The binder covered a patch of a Capnocytophaga lipocalin-like domain-containing protein made up of several strands, the neighbouring loops and the C-terminal tail. The structures and binding outcomes described here were all computed, not measured.

Target sequence: MKYISLFFISVFVGITTSCKQEITKQELSALNGYWEIEKVTTAEGQVKEYKINTTVDYIQLEENEKGFRKKVYPNLNGRYQTSDNAEFFTLKKNTDTQWEIIYQTNENTWTEILTSINANHFQVLNQAGVTYHYKRWQSFDLQQ

The first lead was a three-helix minibinder of 83 residues: QEDNDGYSEEQIIKAIRKQKDKGNESKTLLYMYFLVQKRRKKYGPGITVKELLNKEDFPEEYQPLIEEAEEQLELQEELNQQQ

Computed backbone of the complex, before any changes:
Amino acid sequence: MKYISLFFISVFVGITTSCKQEITKQELSALNGYWEIEKVTTAEGQVKEYKINTTVDYIQLEENEKGFRKKVYPNLNGRYQTSDNAEFFTLKKNTDTQWEIIYQTNENTWTEILTSINANHFQVLNQAGVTYHYKRWQSFDLQQ
Amino acid sequence: QEDNDGYSEEQIIKAIRKQKDKGNESKTLLYMYFLVQKRRKKYGPGITVKELLNKEDFPEEYQPLIEEAEEQLELQEELNQQQ
Repeated sequence: MKYISLFFISVFVGITTSCKQEITKQELSALNGYWEIEKVTTAEGQVKEYKINTTVDYIQLEENEKGFRKKVYPNLNGRYQTSDNAEFFTLKKNTDTQWEIIYQTNENTWTEILTSINANHFQVLNQAGVTYHYKRWQSFDLQQ
Repeated sequence: QEDNDGYSEEQIIKAIRKQKDKGNESKTLLYMYFLVQKRRKKYGPGITVKELLNKEDFPEEYQPLIEEAEEQLELQEELNQQQ
């Protein structure tokens, strides 16, 4: 009787330690908005911190897990210019329960893995093993 | 026309000093970047960040920030080449 209960508890504890890493479909909506790079971690583990950014990414997630990304070029007067070209993407969950961001342009396709996301940060891993850490962009105006 | 954000170099310098006095390093560095870009368009390539953010405009206490601005601009160039 006692040995059966202890065995059951041990097995249960071992199973629960690995469950907290999946990004839910509901969390993907946090991708919407304006983002700047906070840091880049190279494949070798070197961290490069970005205290300023001269370009910003605007991401719009649409229905059916599709969207686009555009570059944003802010100016000192609180205005910004966007690129003419959008990078369209599809979000797809792979067989390992990871969310992939599959970019398609006229000439190219490539994939990044969305490794974490919350209201103010997200992180992607590219095919070269480089991790890009994004934070929400705070607009600015010189007169503030 | 893109360069004409409606602010003179003097106004940008004043804003840099204001942000430094507030302890806002990120805005201080960002506004230094915009001043550098405005001056580079005026004077052409080949002039260093330290020459463009010179001691006539910025006292010696700014030297660590100017060095950081130079490093951050190099990081931006590297990032743009990777993308």

## Candidate 1: L30W, F34V, L79F

Binder L30 lay against target I52 and F140, F34 against L76 and F140, and L79 against I37 and Y50. Together, the mutations were predicted to be tolerated, leaving the lead unchanged. W30 and F79 reached more of the target while V34 lost F140, so gains and losses may have cancelled.

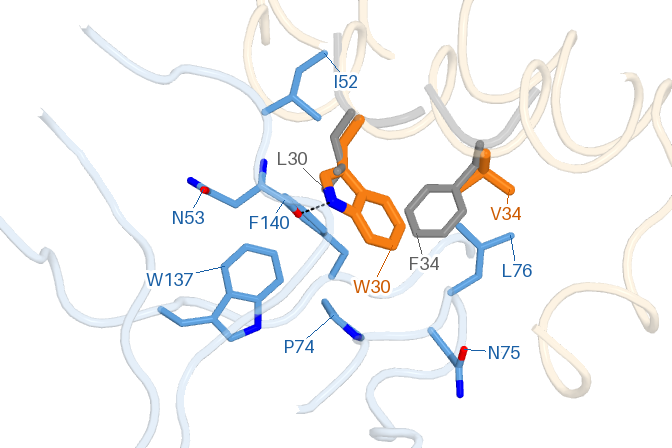
L30W and F34V near target I52, P74, L76 and F140, with old side chains gray, new ones orange and target residues blue. Throughout, dashed lines are the polar contacts of just the one model drawn; the text follows the consensus of the predictions, so the two can differ.

## Candidate 2: L30W

Here only the leucine touching target I52 and F140 changed. The prediction was again neutral, and the lead stayed. Tryptophan kept both partners, added N53 and P74, and hydrogen-bonded to the target's K51 backbone, with no evident benefit.

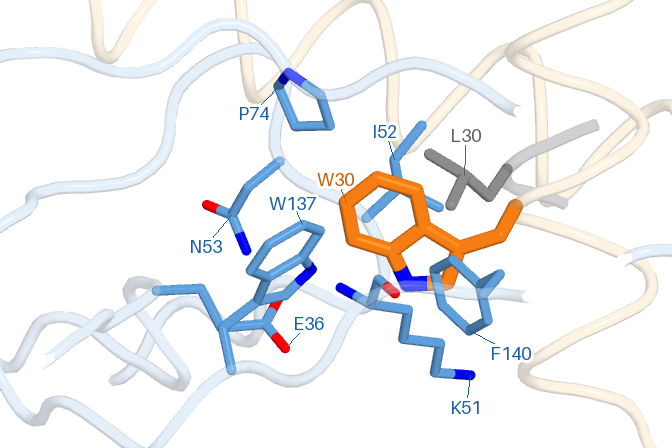
L30W beside target K51, I52, N53, P74 and F140.

## Candidate 3: E68D

Binder E68 rested against target K51 and formed a salt bridge with it. Shortening it was predicted to be damaging. Aspartate kept the salt bridge but lost the packing, suggesting that glutamate's extra methylene mattered alongside its charge.

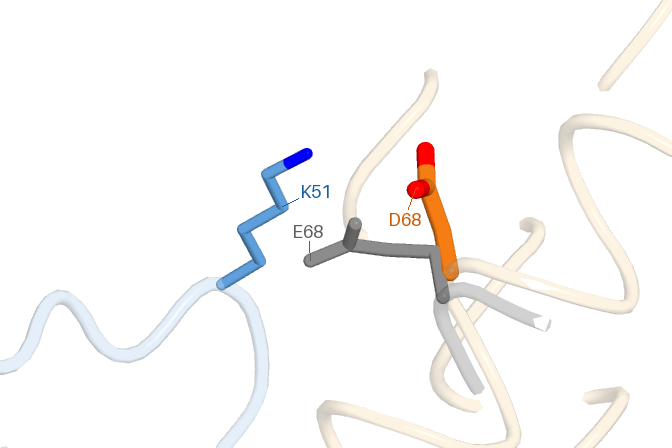
E68D beside target K51.

## Candidate 4: L29G, L79A, Q83R

Binder L29 touched target K51, L79 touched I37 and Y50, and Q83 hydrogen-bonded to K71. This set was predicted to be severely damaging. G29 lost K51 and A79 lost I37, while R83 paired with target D57 but sat near the like-charged R69. Lost nonpolar surface, that repulsion and glycine's tendency to loosen helices were all plausible causes.

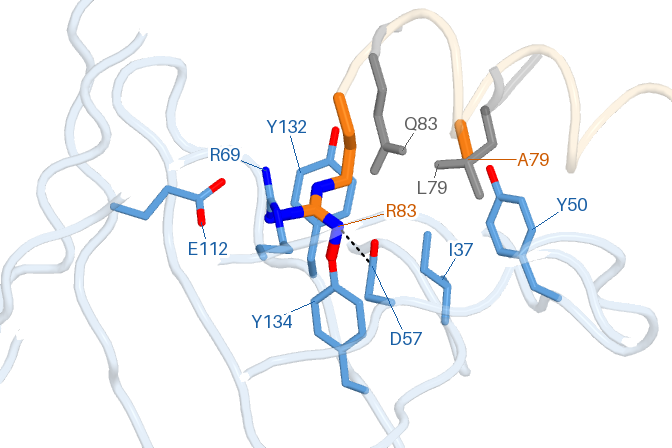
Q83R and L79A near target I37, Y50, D57, R69 and Y134.

## Candidate 5: E25Y, F34S, Q72I

Binder E25 formed a salt bridge with target K51, F34 met L76 and F140, and Q72 hydrogen-bonded to the backbone of E49, K51 and I52. Heavy damage was predicted. The binder shifted, Y25 and S34 made no lasting contact, and I72 merely touched K51. Isoleucine's side chain cannot hydrogen-bond, which probably contributed, though the three effects could not be separated.

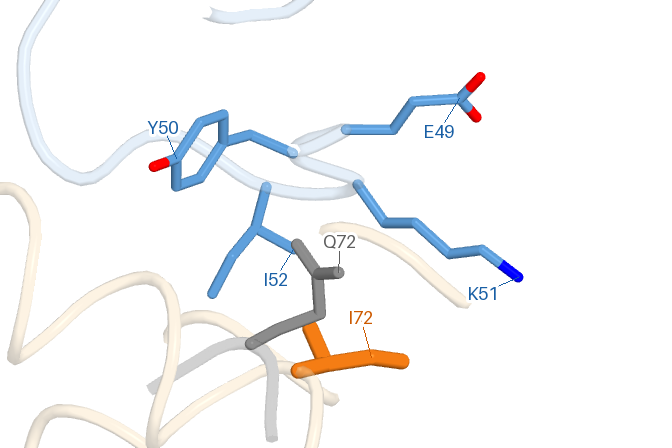
Q72I beside target E49, Y50, K51 and I52.

## Candidate 6: S26T

Binder S26 only grazed target K51 and I52. Threonine was predicted to be tolerated and was not carried forward. It grazed the same residues, so its extra methyl apparently added little.

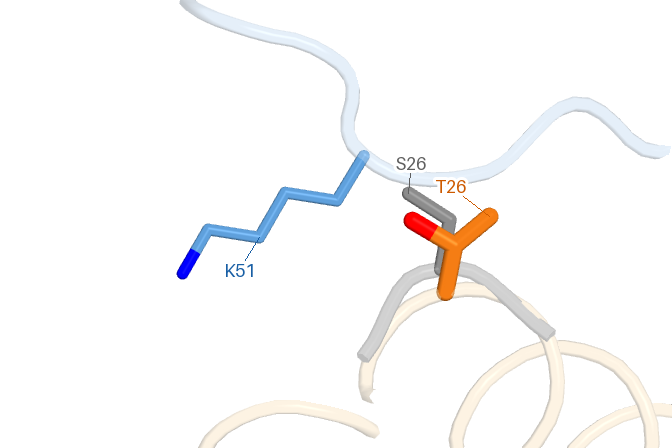
S26T near target K51.

## Candidate 7: S26E, L30Y, Q76M

Besides S26 and L30, with their contacts around target I52, this candidate changed binder Q76, which hydrogen-bonded to target N53, T54 and the I52 backbone. The trio came out as damaging in the prediction. E26 paired with target K135 but approached the acidic E36, and Y30 traded I52 for L76. M76 kept its packing without the hydrogen bonds, one possible cause among several.

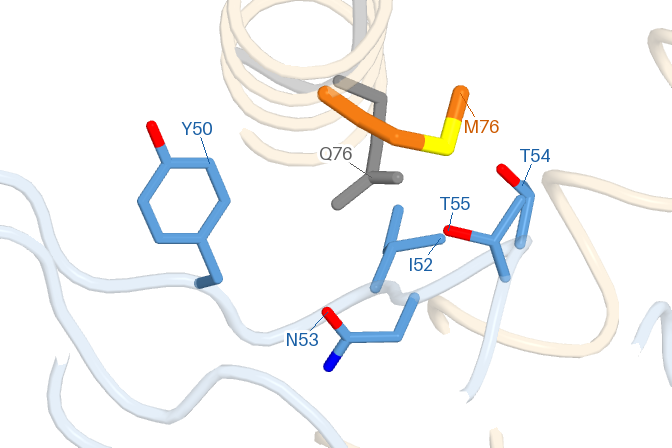
Q76M beside target I52, N53 and T54.

## Candidate 8: Q76S

This time the glutamine bonded to target I52, N53 and T54 changed alone. Serine was predicted to be damaging. It held only T54, probably being too short to reach the I52 backbone, and new hydrogen bonds from binder N80 to target T54 and T55 did not compensate.

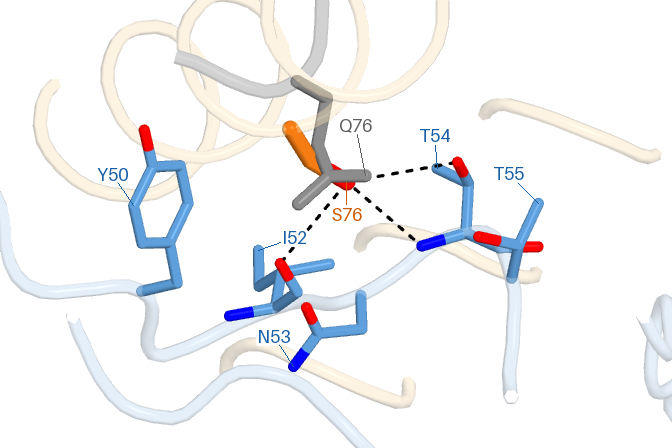
Q76S beside target I52, N53, T54 and T55.

## Candidate 9: L30M

The leucine against target I52 and F140 became methionine. The mutation was predicted to be advantageous, and this became the current lead. M30 kept both partners and added N53, while binder L29 and L73 gained target I52 and binder F34 gained P74. Tryptophan had made similar gains, so contacts alone did not explain the difference; a slender, flexible side chain may simply have fitted more comfortably.

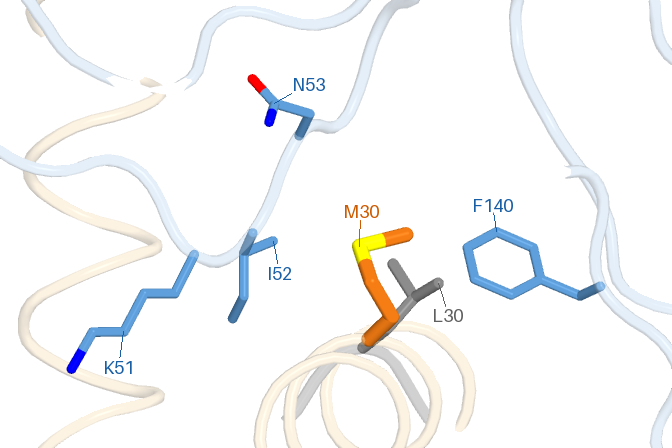
L30M beside target K51, I52, N53 and F140.

## Candidate 10: Q11E, A69L, Q76N

On the M30 lead, binder Q11 had no stable target contact, A69 brushed target I52, and Q76 bonded to I52, N53 and T54. The prediction found the combination advantageous, and all three mutations entered the current lead.

E11 and L69 made no new contacts, while N76 lost target N53 but kept the hydrogen bonds to I52 and T54. Binder S26 and Y31 gained bonds to the target backbone at K51 and D141, respectively. The shorter amide may have let the helices settle differently, but no single mutation could be credited.

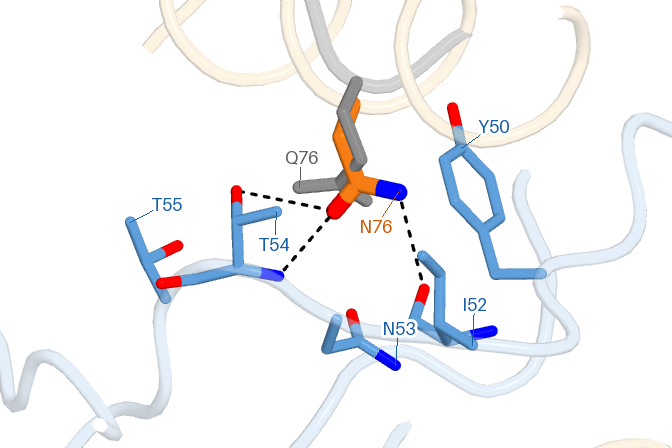
Q76N beside target I52, N53 and T54.

## Candidate 11: Y7A, K18R, L29F

In the current lead, binder Y7 touched target N77 and L142, K18 bonded to the Q143 backbone, and L29 lay against K51 and I52. These mutations were predicted to be damaging. A7 largely lost contact, R18 bonded to the target's L142 backbone instead, and F29 kept the leucine's partners. The contacts did not single out a cause.

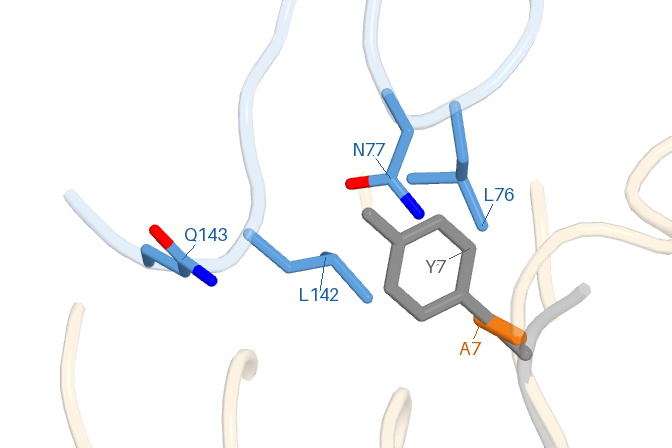
Y7A near target L76, N77, L142 and Q143.

## Candidate 12: Y7F, I12Y, L29V

Binder Y7 and L29 changed again, together with I12, which skimmed target L76. Damage was the predicted result. F7 kept target N77 and L142, and Y12 settled against L76 and L142. However, V29 lost target K51, as did the packing from binder E25 and the hydrogen bond from S26, so a looser hold on that lysine may have been responsible.

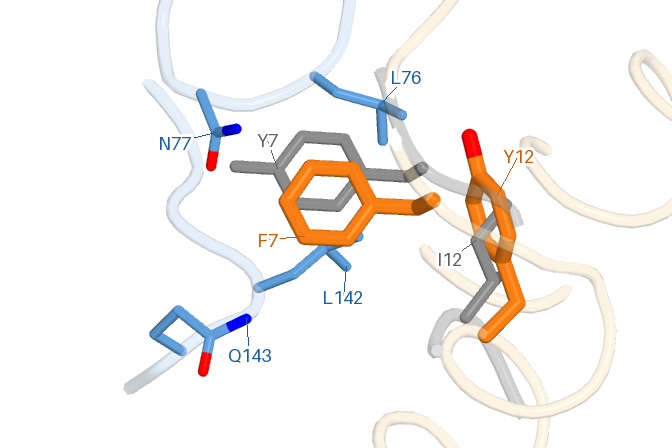
Y7F and I12Y near target L76, N77 and L142.

## Candidate 13: E78I

Binder E78 formed a salt bridge with target K48. Isoleucine was predicted to be tolerated, and the lead kept its glutamate. I78 made no persistent contact, suggesting that the salt bridge was worth little, as is common for solvent-exposed pairs.

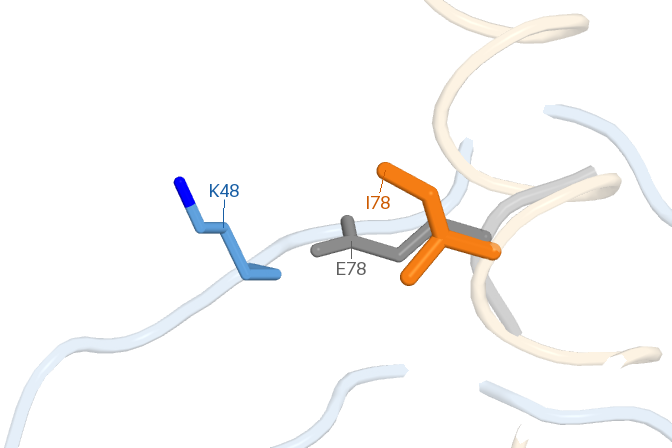
E78I near target K48.

## Candidate 14: N76E

Binder N76 hydrogen-bonded to target T54 and the I52 backbone. For glutamate, the prediction was a damaging effect. E76 bonded to target T54 and T55 but not I52, and binder Q72 also lost its bond to I52. A carboxylate cannot donate a hydrogen bond as an amide does, which could explain the loss; methionine and serine had missed the I52 backbone too.

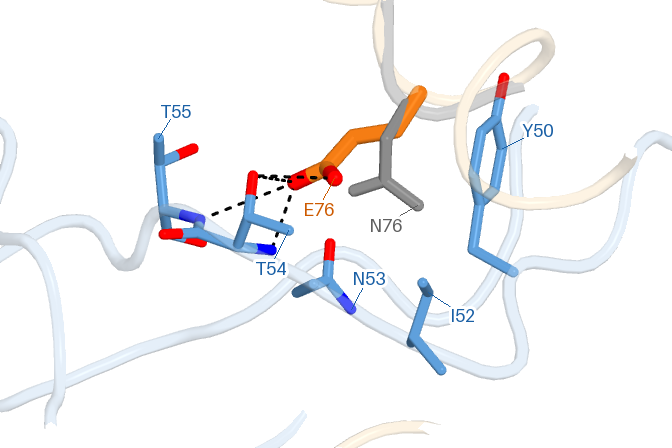
N76E beside target I52, N53, T54 and T55.

## Candidate 15: K38S

Binder K38 had no consistent contact with the target. Its replacement was predicted to be neutral and was not kept. Serine made no contact either, as would be expected for a position outside the interface.

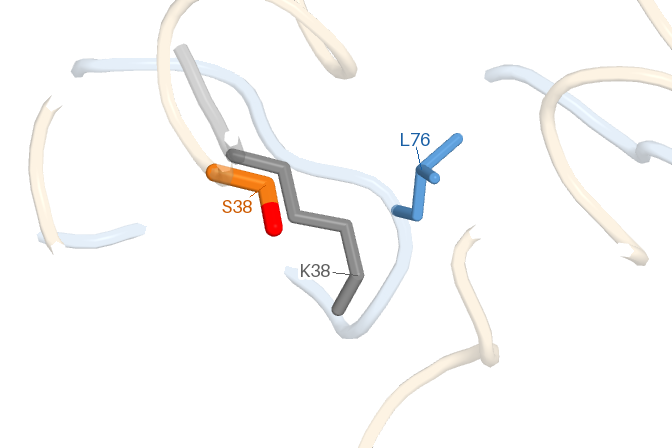
K38S with target L76.

## Candidate 16: Y7S

The binder tyrosine against target N77 and L142 was changed alone. Serine was predicted to be tolerated, and the lead stayed. S7 replaced the packing with a hydrogen bond to target N77, suggesting that this loop position did not need an aromatic ring.

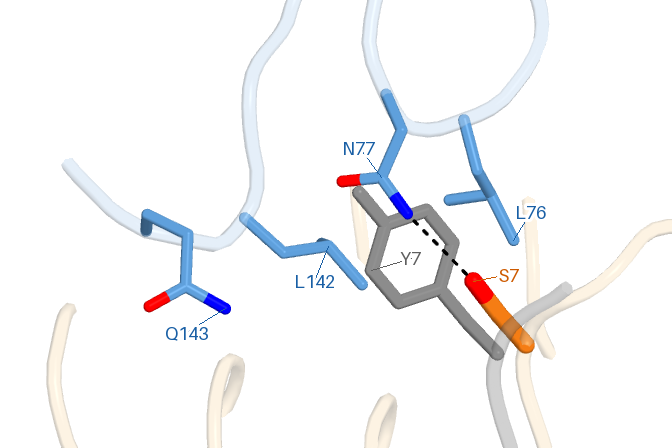
Y7S near target L76, N77 and L142.

## What the predictions favor

The best design was candidate 10, carrying Q11E, L30M, A69L and Q76N. It was predicted to bind far better than the starting design, with a confidently modelled interface.

Final sequence: QEDNDGYSEEEIIKAIRKQKDKGNESKTLMYMYFLVQKRRKKYGPGITVKELLNKEDFPEEYQPLIEELEEQLELNEELNQQQ

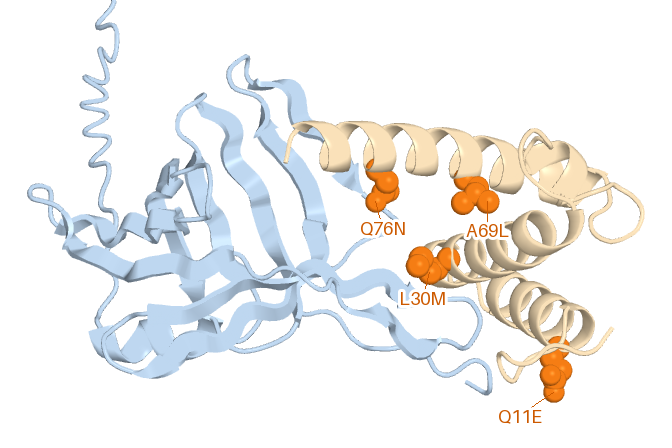
The final complex, with the target pale blue, the binder pale orange and side chains that differ from the start as orange spheres.

The predictions favored amides along the target backbone from E49 to T54: glutamine at binder position 72, and asparagine or glutamine at 76. Serine and glutamate at 76 were each damaging alone. Around target K51, they favored glutamate over aspartate at binder position 68, with E25 and L29 also holding the lysine in the best design.

For the nonpolar surface around target I52, P74, L76 and F140, methionine was preferred at binder position 30, beside F34. Binder L79 covered target I37 and Y50. Shrinking L29, F34 or L79 looked risky, though these were only changed in combinations, and one set containing F34V was tolerated.

Binder positions 7, 26, 38 and 78 each accepted a substitution with little predicted effect. Extra bulk alone brought no gain, and the changes to avoid were chiefly those that gave up backbone hydrogen bonds or close packing along the target's K51 to T54 loop.